# A nanobody against 5-hydroxyisourate hydrolase

A glutamine stands in a loop of 5-hydroxyisourate hydrolase, offering an amide that can both donate and accept hydrogen bonds. Beside it lie leucine-bearing strands and several tyrosines, which complete the site for this nanobody. All structures and outcomes here are computed rather than measured, so any effect on binding may be mistaken.

Target sequence: MKKTASLLMLTTLAFAPAAFSAPAGTLSVHILDQQTGMPPSDVTVTLEKQQQDKWTPIASGKTDHDGRIKSLYPEDQDMQPGVYKVAFKTADYFHGKKLDSFFPEIPVLFTVTRTNEKLHIPLLLSQYGYSTYKGS

Starting nanobody: QVQLQESGGGLVQAGGSLRLSCAASGSIIFILGSDWDRQAPGKQRELVATIFSTGIIYYADSVKGRFTISRDNAKNTVYLQMNSLKPEDTAVYYCNAVLDTEEHGMKKYWGQGTQVTVSS

Modelled complex:
Amino acid sequence: MKKTASLLMLTTLAFAPAAFSAPAGTLSVHILDQQTGMPPSDVTVTLEKQQQDKWTPIASGKTDHDGRIKSLYPEDQDMQPGVYKVAFKTADYFHGKKLDSFFPEIPVLFTVTRTNEKLHIPLLLSQYGYSTYKGS
Amino acid sequence: QVQLQESGGGLVQAGGSLRLSCAASGSIIFILGSDWDRQAPGKQRELVATIFSTGIIYYADSVKGRFTISRDNAKNTVYLQMNSLKPEDTAVYYCNAVLDTEEHGMKKYWGQGTQVTVSS
């Protein structure tokens, strides 16, 4: 008598999709208007990576009501080491207030040395000056 | 609570000097940028000097060459050295600073003001 019970246990493997862990947001920015103490909303910020002496577009976002982009780098991708540029498109913010801006935009170059290094880039903004630094 | 406290105001003769201090207290990581403003009686508030976190400095034309803004990051303090004072420098001087704090991140704070009176 052939024992047929062992073959049924191999035919019911249902794969639940493994939850894959995407990287958490690795790059955030924050803008504050130095004169007013208020965060500019709807400011466009672009991200590019240097590749073979050219700038390759990576992402673009707009600041929220707190003047932040909490996750500028795509959350479903690893942020690789290299030289990056964020560009804060701040001129339209001042022009919307009927103010001059000395800067048509504010580029900030920075180096990423580890995959998925968590980075924060604050910008303290005025019409004729700015401050930036590696934030927390 | 994070606070700014000004000191060093007072009465001085024309041609004299004063040094204003603005001390930041509370859970502060560091000072990003700071302004000194002033307001004379019956006049609008005006910017006097700015120091950025990068060390870049701006002065209003009316004080350039006479006033020096500086900071001591170890003391979380911003200074305004005022030399060759004139009666038209009479005003309330206000410190403003953008601080990075553990609780709030990057935020602007205002001091209460200190009176400077320059007699002729």

Numbering runs sequentially along each chain, not by an antibody scheme. Residues belong to the binder unless marked as the target's. Each round edits the reference, the best design so far.

## CDR1 and CDR2 along the target's strands

Q: Round 1 makes F52T and S53A in CDR2. What happens?

A: The variant underperforms in silico, and the starting design remains the reference. F52 rests against target Q34, G129 and Y130, whereas the smaller threonine keeps no lasting contact. Alanine loses the hydrogen bonds S53 makes to target S131. Either loss could outweigh a new backbone bond between H104 and target R68.

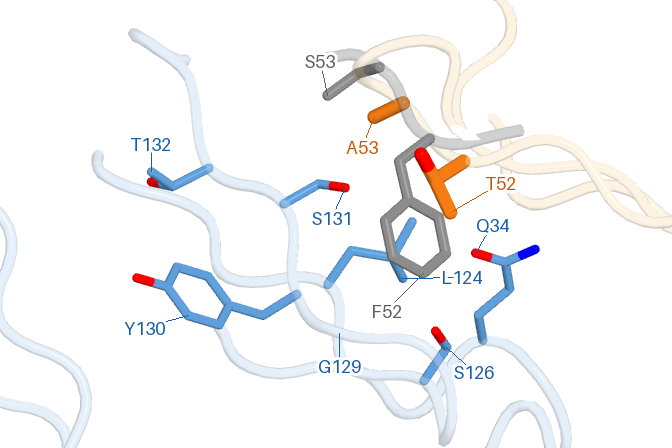
F52T and S53A near target Q34, Y130 and S131, with old side chains in gray, new ones in orange and target residues in blue. In every panel, a dashed line is a polar contact in that particular model; some don't hold up in repeat predictions, and the text doesn't count them.

Q: How do F30W and L32W in CDR1 fare with S53L?

A: They are inferior by the score and are dropped. F30 and L32 both lean on target Y133, but of the tryptophans only W32 does. L53 keeps the backbone bond to target S131, yet has no hydroxyl for the side-chain bond. Y58 gains contact with target Y128, apparently too little to compensate.

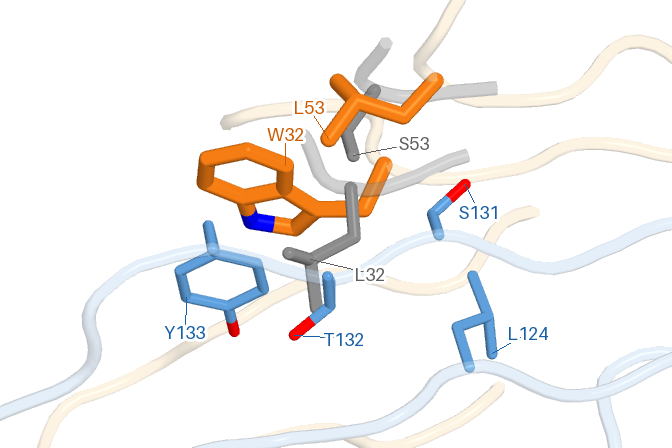
L32W and S53L beside target S131 and Y133.

Q: What follows from G33E in CDR1, S53P, and V98I in CDR3?

A: Binding is far less likely, by the model, and the edits are discarded. No reliable complex emerges. In the reference, G33 grazes target L124 and V98 sits against target L32 and L124, so larger residues may crowd this greasy patch. Proline also removes the backbone NH at 53.

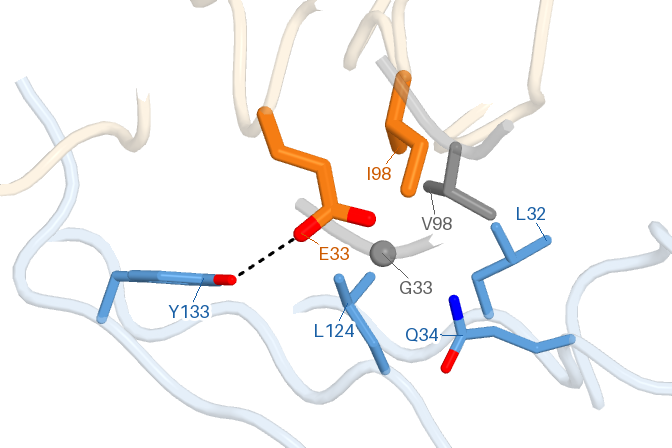
V98I and G33E near target L32 and L124.

Q: Round 4 combines F30H with F52L and Y58A in CDR2. How does it compare?

A: It outperforms the reference in silico and replaces it. A58 meets target Y128, which Y58 did not steadily reach, and V98 adds target Q34. However, H30 loses target Y133, and L52 only brushes target Q34 and S126. Smaller side chains may let the binder settle differently, but no single edit can be credited.

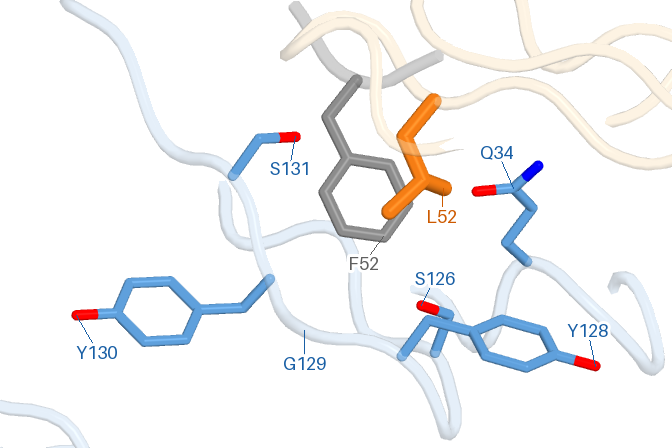
F52L among target Q34, S126, Y128 and Y130.

## CDR3 and its neighbouring loops

Q: What does M106L, in CDR3, do alone?

A: It underperforms by a wide margin in silico, so methionine stays. M106 nestles among target H30, I31, L32, P122, L123 and L124; with leucine, the model cannot place the binder confidently. Both residues are hydrophobic, which suggests that this surface needs methionine's flexible, unbranched shape.

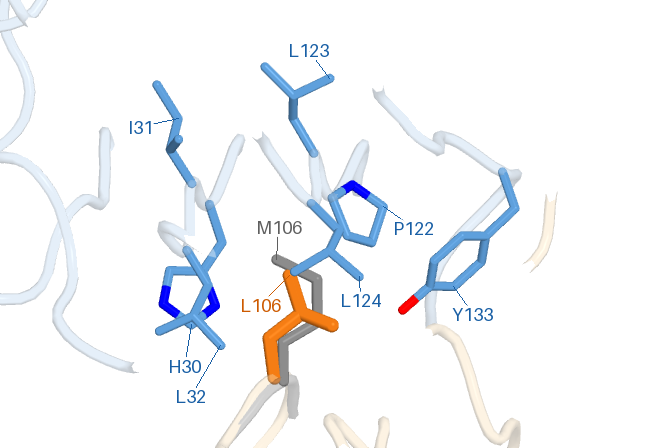
M106L against target H30, L32, P122 and L124.

Q: Next come G33N, A58L and, in CDR3, D100Y. What is the result?

A: The variant is far inferior by the score and is set aside. Its placement is uncertain, leaving only the old contacts as evidence. D100 hydrogen-bonds to target Y133, A58 touches target Y128, and G33 skims target Q34 and L124. Losing the carboxylate or crowding position 33 could each be responsible.

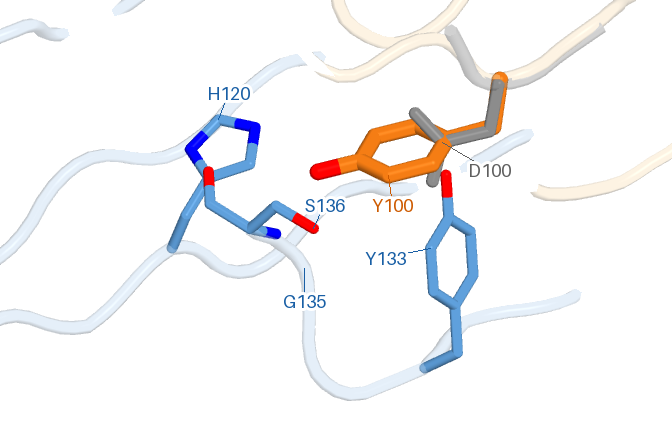
D100Y near target Y133, with the variant laid onto the earlier design's pose.

Q: How does the pair S53R and A58F perform?

A: It is about level in silico, and the reference is unchanged. Arginine trades serine's hydrogen bond to target S131 for contact with target S131 and Y133. Phenylalanine meets target Y128, as alanine does. Both positions seem to have room for bulk.

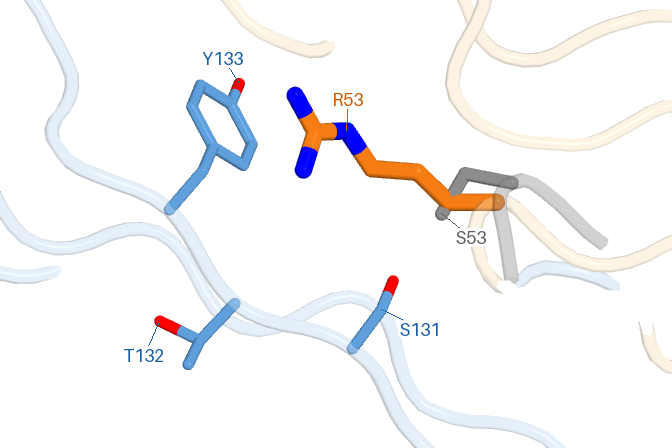
S53R alongside target S131, T132 and Y133.

Q: What about L32Y and S34G in CDR1, together with L52P?

A: The model rates binding much less likely, and none is kept. No dependable pose appears. Beforehand, L32 lies against target Y133, while S34 and L52 lightly touch target Q34. Glycine loosens a backbone and proline constrains it, so distorted loops are one possible cause.

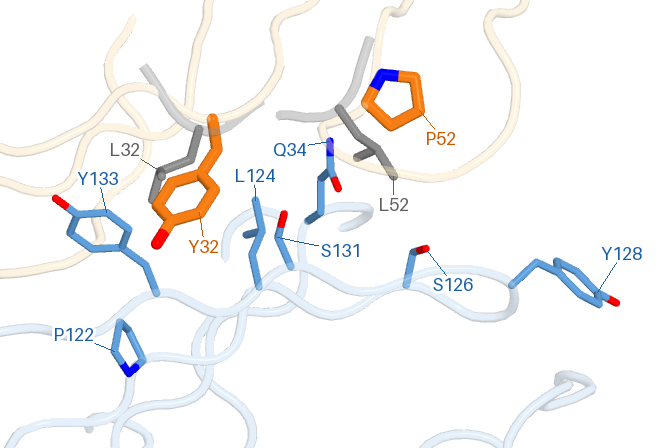
L32Y and L52P near target Q34, L124 and Y133.

## The far end of CDR3

Q: Round 9 joins L52F and T54I in CDR2 to K108Y in CDR3. Where does it land?

A: It underperforms in silico and is dropped. K108 hydrogen-bonds to the backbone of target Q34 and Q35, where carbonyls suit its ammonium group; tyrosine merely rests on target L32 and G37. F52 reaches target S126 and Y128, while I54, like threonine, makes only glancing contact. S53 gains a backbone bond to target Q34, but D35 loses its bond there. The lost polar contacts plausibly matter.

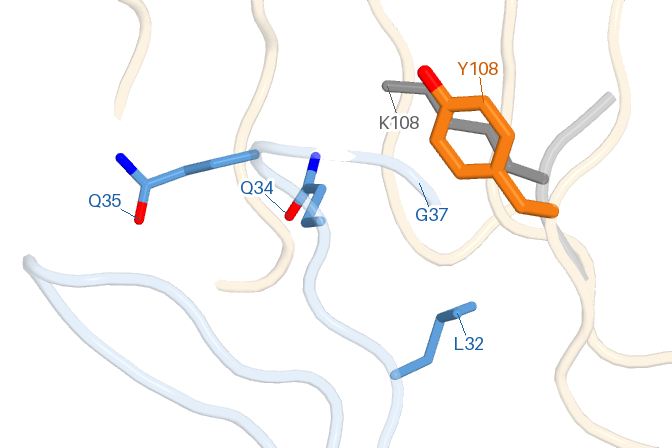
K108Y beside target L32, Q34, Q35 and G37.

Q: And K108Y with another CDR3 edit, H104W?

A: This pair is far inferior by the score, so the reference stands. W104 makes a backbone bond to target R68, which histidine only grazes, and M106 adds one to target H30. Y108 lies on target L32, T36 and G37, again without lysine's bonds. The repeat casts suspicion on K108Y, though it is never tested alone.

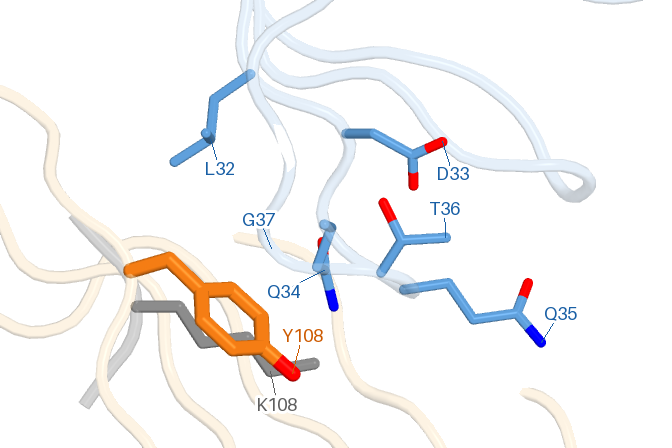
K108Y along the target stretch from L32 to G37.

Q: What comes of T54V with D100N and G105S in CDR3?

A: The variant is less likely to bind, by the model, and is not retained. Unlike glycine, S105 bonds to target H120 and Y133. But neutral N100 loses aspartate's bond to target Y133, perhaps because it is a weaker acceptor. V54 gives up threonine's faint contact with target Y130 and S131.

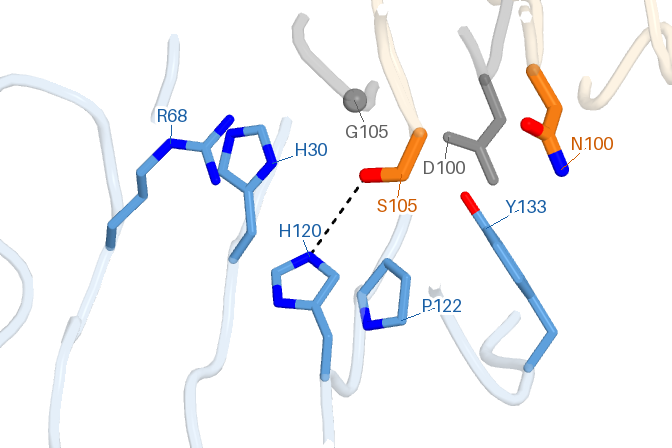
G105S and D100N near target H120 and Y133.

## CDR2 and the target's glutamines

Q: Round 12 makes I51E, S53R and A58F, all in CDR2. How does it do?

A: It is superior by the score and becomes the reference. Where I51 only skims target Q34, E51 forms a backbone hydrogen bond. R53 replaces serine's bond with contact along target S131 and Y133 and a bond to the backbone of target T132. F58 keeps target Y128. Since S53R and A58F are neutral in round 7, I51E appears decisive in this combination, perhaps by repositioning the backbone.

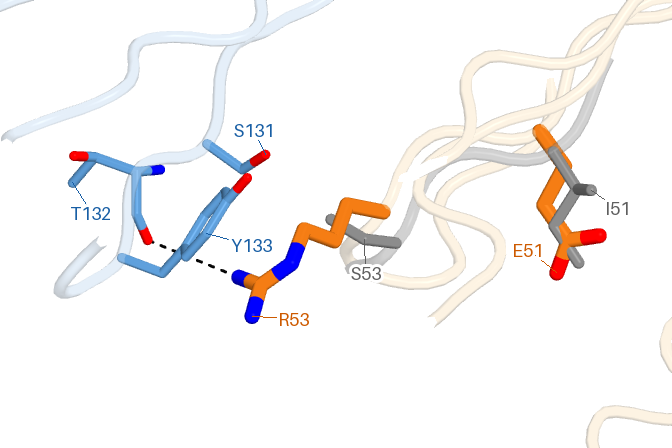
S53R and I51E, with target S131, T132 and Y133.

Q: What is the effect of I56G in CDR2?

A: It outperforms the reference in silico and is carried forward. Neither residue steadily touches the target, so the effect looks indirect. L52 exchanges target Y128 for target L124 and Y130, T54 bonds to the backbone of target Y130, and R53 lets go of target S131 and T132. Glycine may free the loop to reseat.

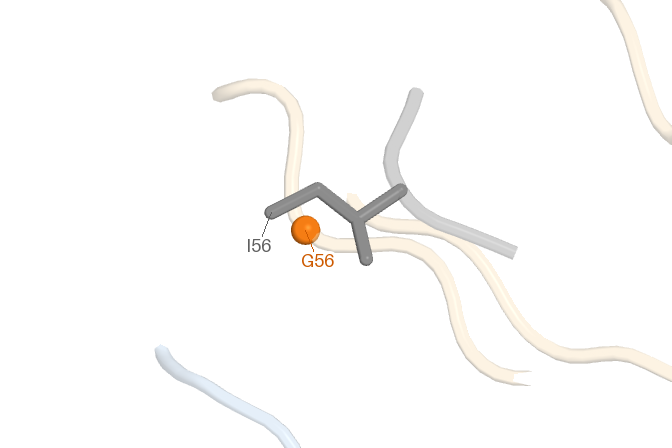
I56G, with no target residue close enough to be drawn.

Q: How do D35Y in CDR1 and L52R fare?

A: They make binding far less likely, by the model, and are discarded. Y35 preserves aspartate's hydrogen bond to target Q34. L52 is tucked among target Q34, L124, G129, Y130 and S131, but R52 holds none of them, possibly because its charge is hard to bury. S34 and T50 also lose their bonds to target Q34.

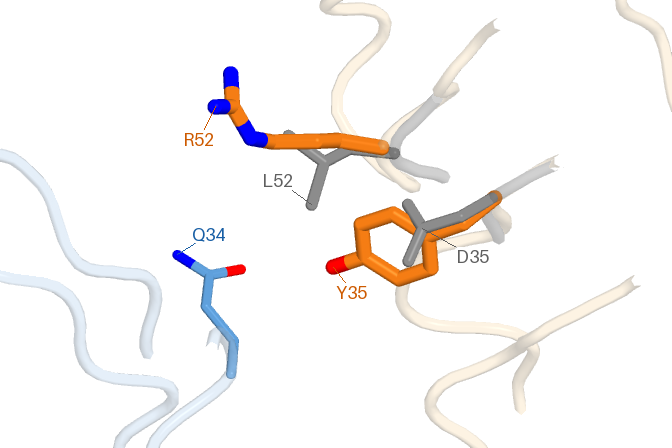
L52R and D35Y near target Q34, with the old binder laid onto the new pose.

Q: What results from I31F in CDR1 and T50S in CDR2?

A: The variant is superior by the score and takes over as the reference. T50 bonds to target Q34 and touches target Y128; the smaller serine gives up that touch but bonds to both target Q34 and Q35. Position 31 stays off the target, while H30 now meets target Y133. Either edit could contribute.

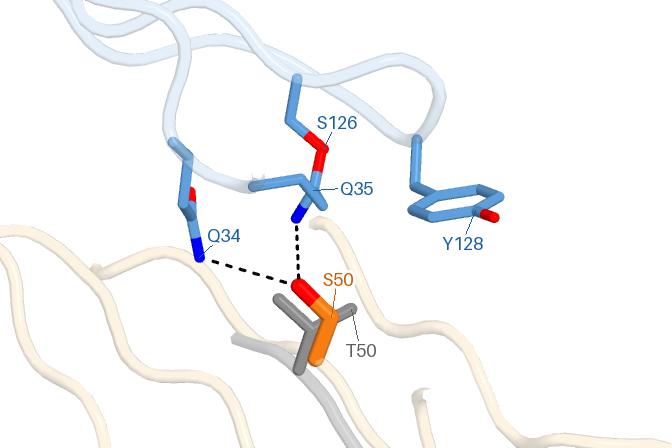
T50S near target Q34, Q35 and Y128.

## The whole interface

The round 15 design is the best overall. It far outperforms the start in silico, with a confidently predicted interface, and carries F30H, I31F, T50S, I51E, F52L, S53R, I56G and Y58F.

Final nanobody: QVQLQESGGGLVQAGGSLRLSCAASGSIIHFLGSDWDRQAPGKQRELVASELRTGGIFYADSVKGRFTISRDNAKNTVYLQMNSLKPEDTAVYYCNAVLDTEEHGMKKYWGQGTQVTVSS

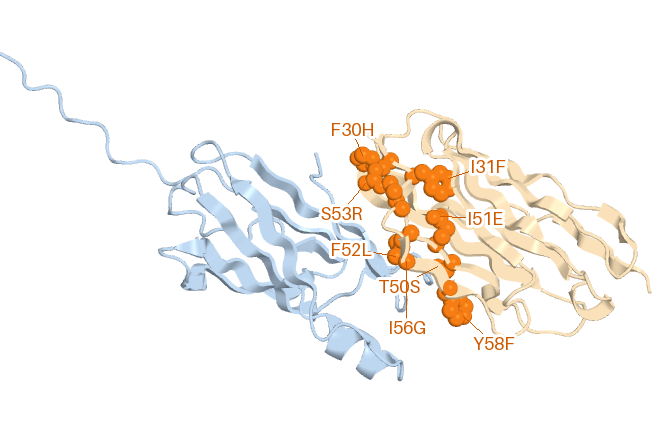
The final complex, with the target in pale blue, the binder in pale orange and side chains that differ from the start as orange spheres.

The predictions favor surrounding target Q34 and Q35 with hydrogen-bond partners: D35, S50, K108 and the backbones of S34 and E51. They favor flexible M106 and compact V98 on the target's leucine patch, with hydrophobic L52 beside target L124 and Y130. Target Y133 is served by H30, L32 and the carboxylate of D100, and target Y128 by F58. Glycine at 56 appears to help T54 reach the target's backbone.

The clearest edit to avoid is leucine at 106. On weaker evidence from combined edits, the predictions also disfavor enlarging G33, replacing D100, tyrosine at 108, arginine at 52, and proline at 52 or 53.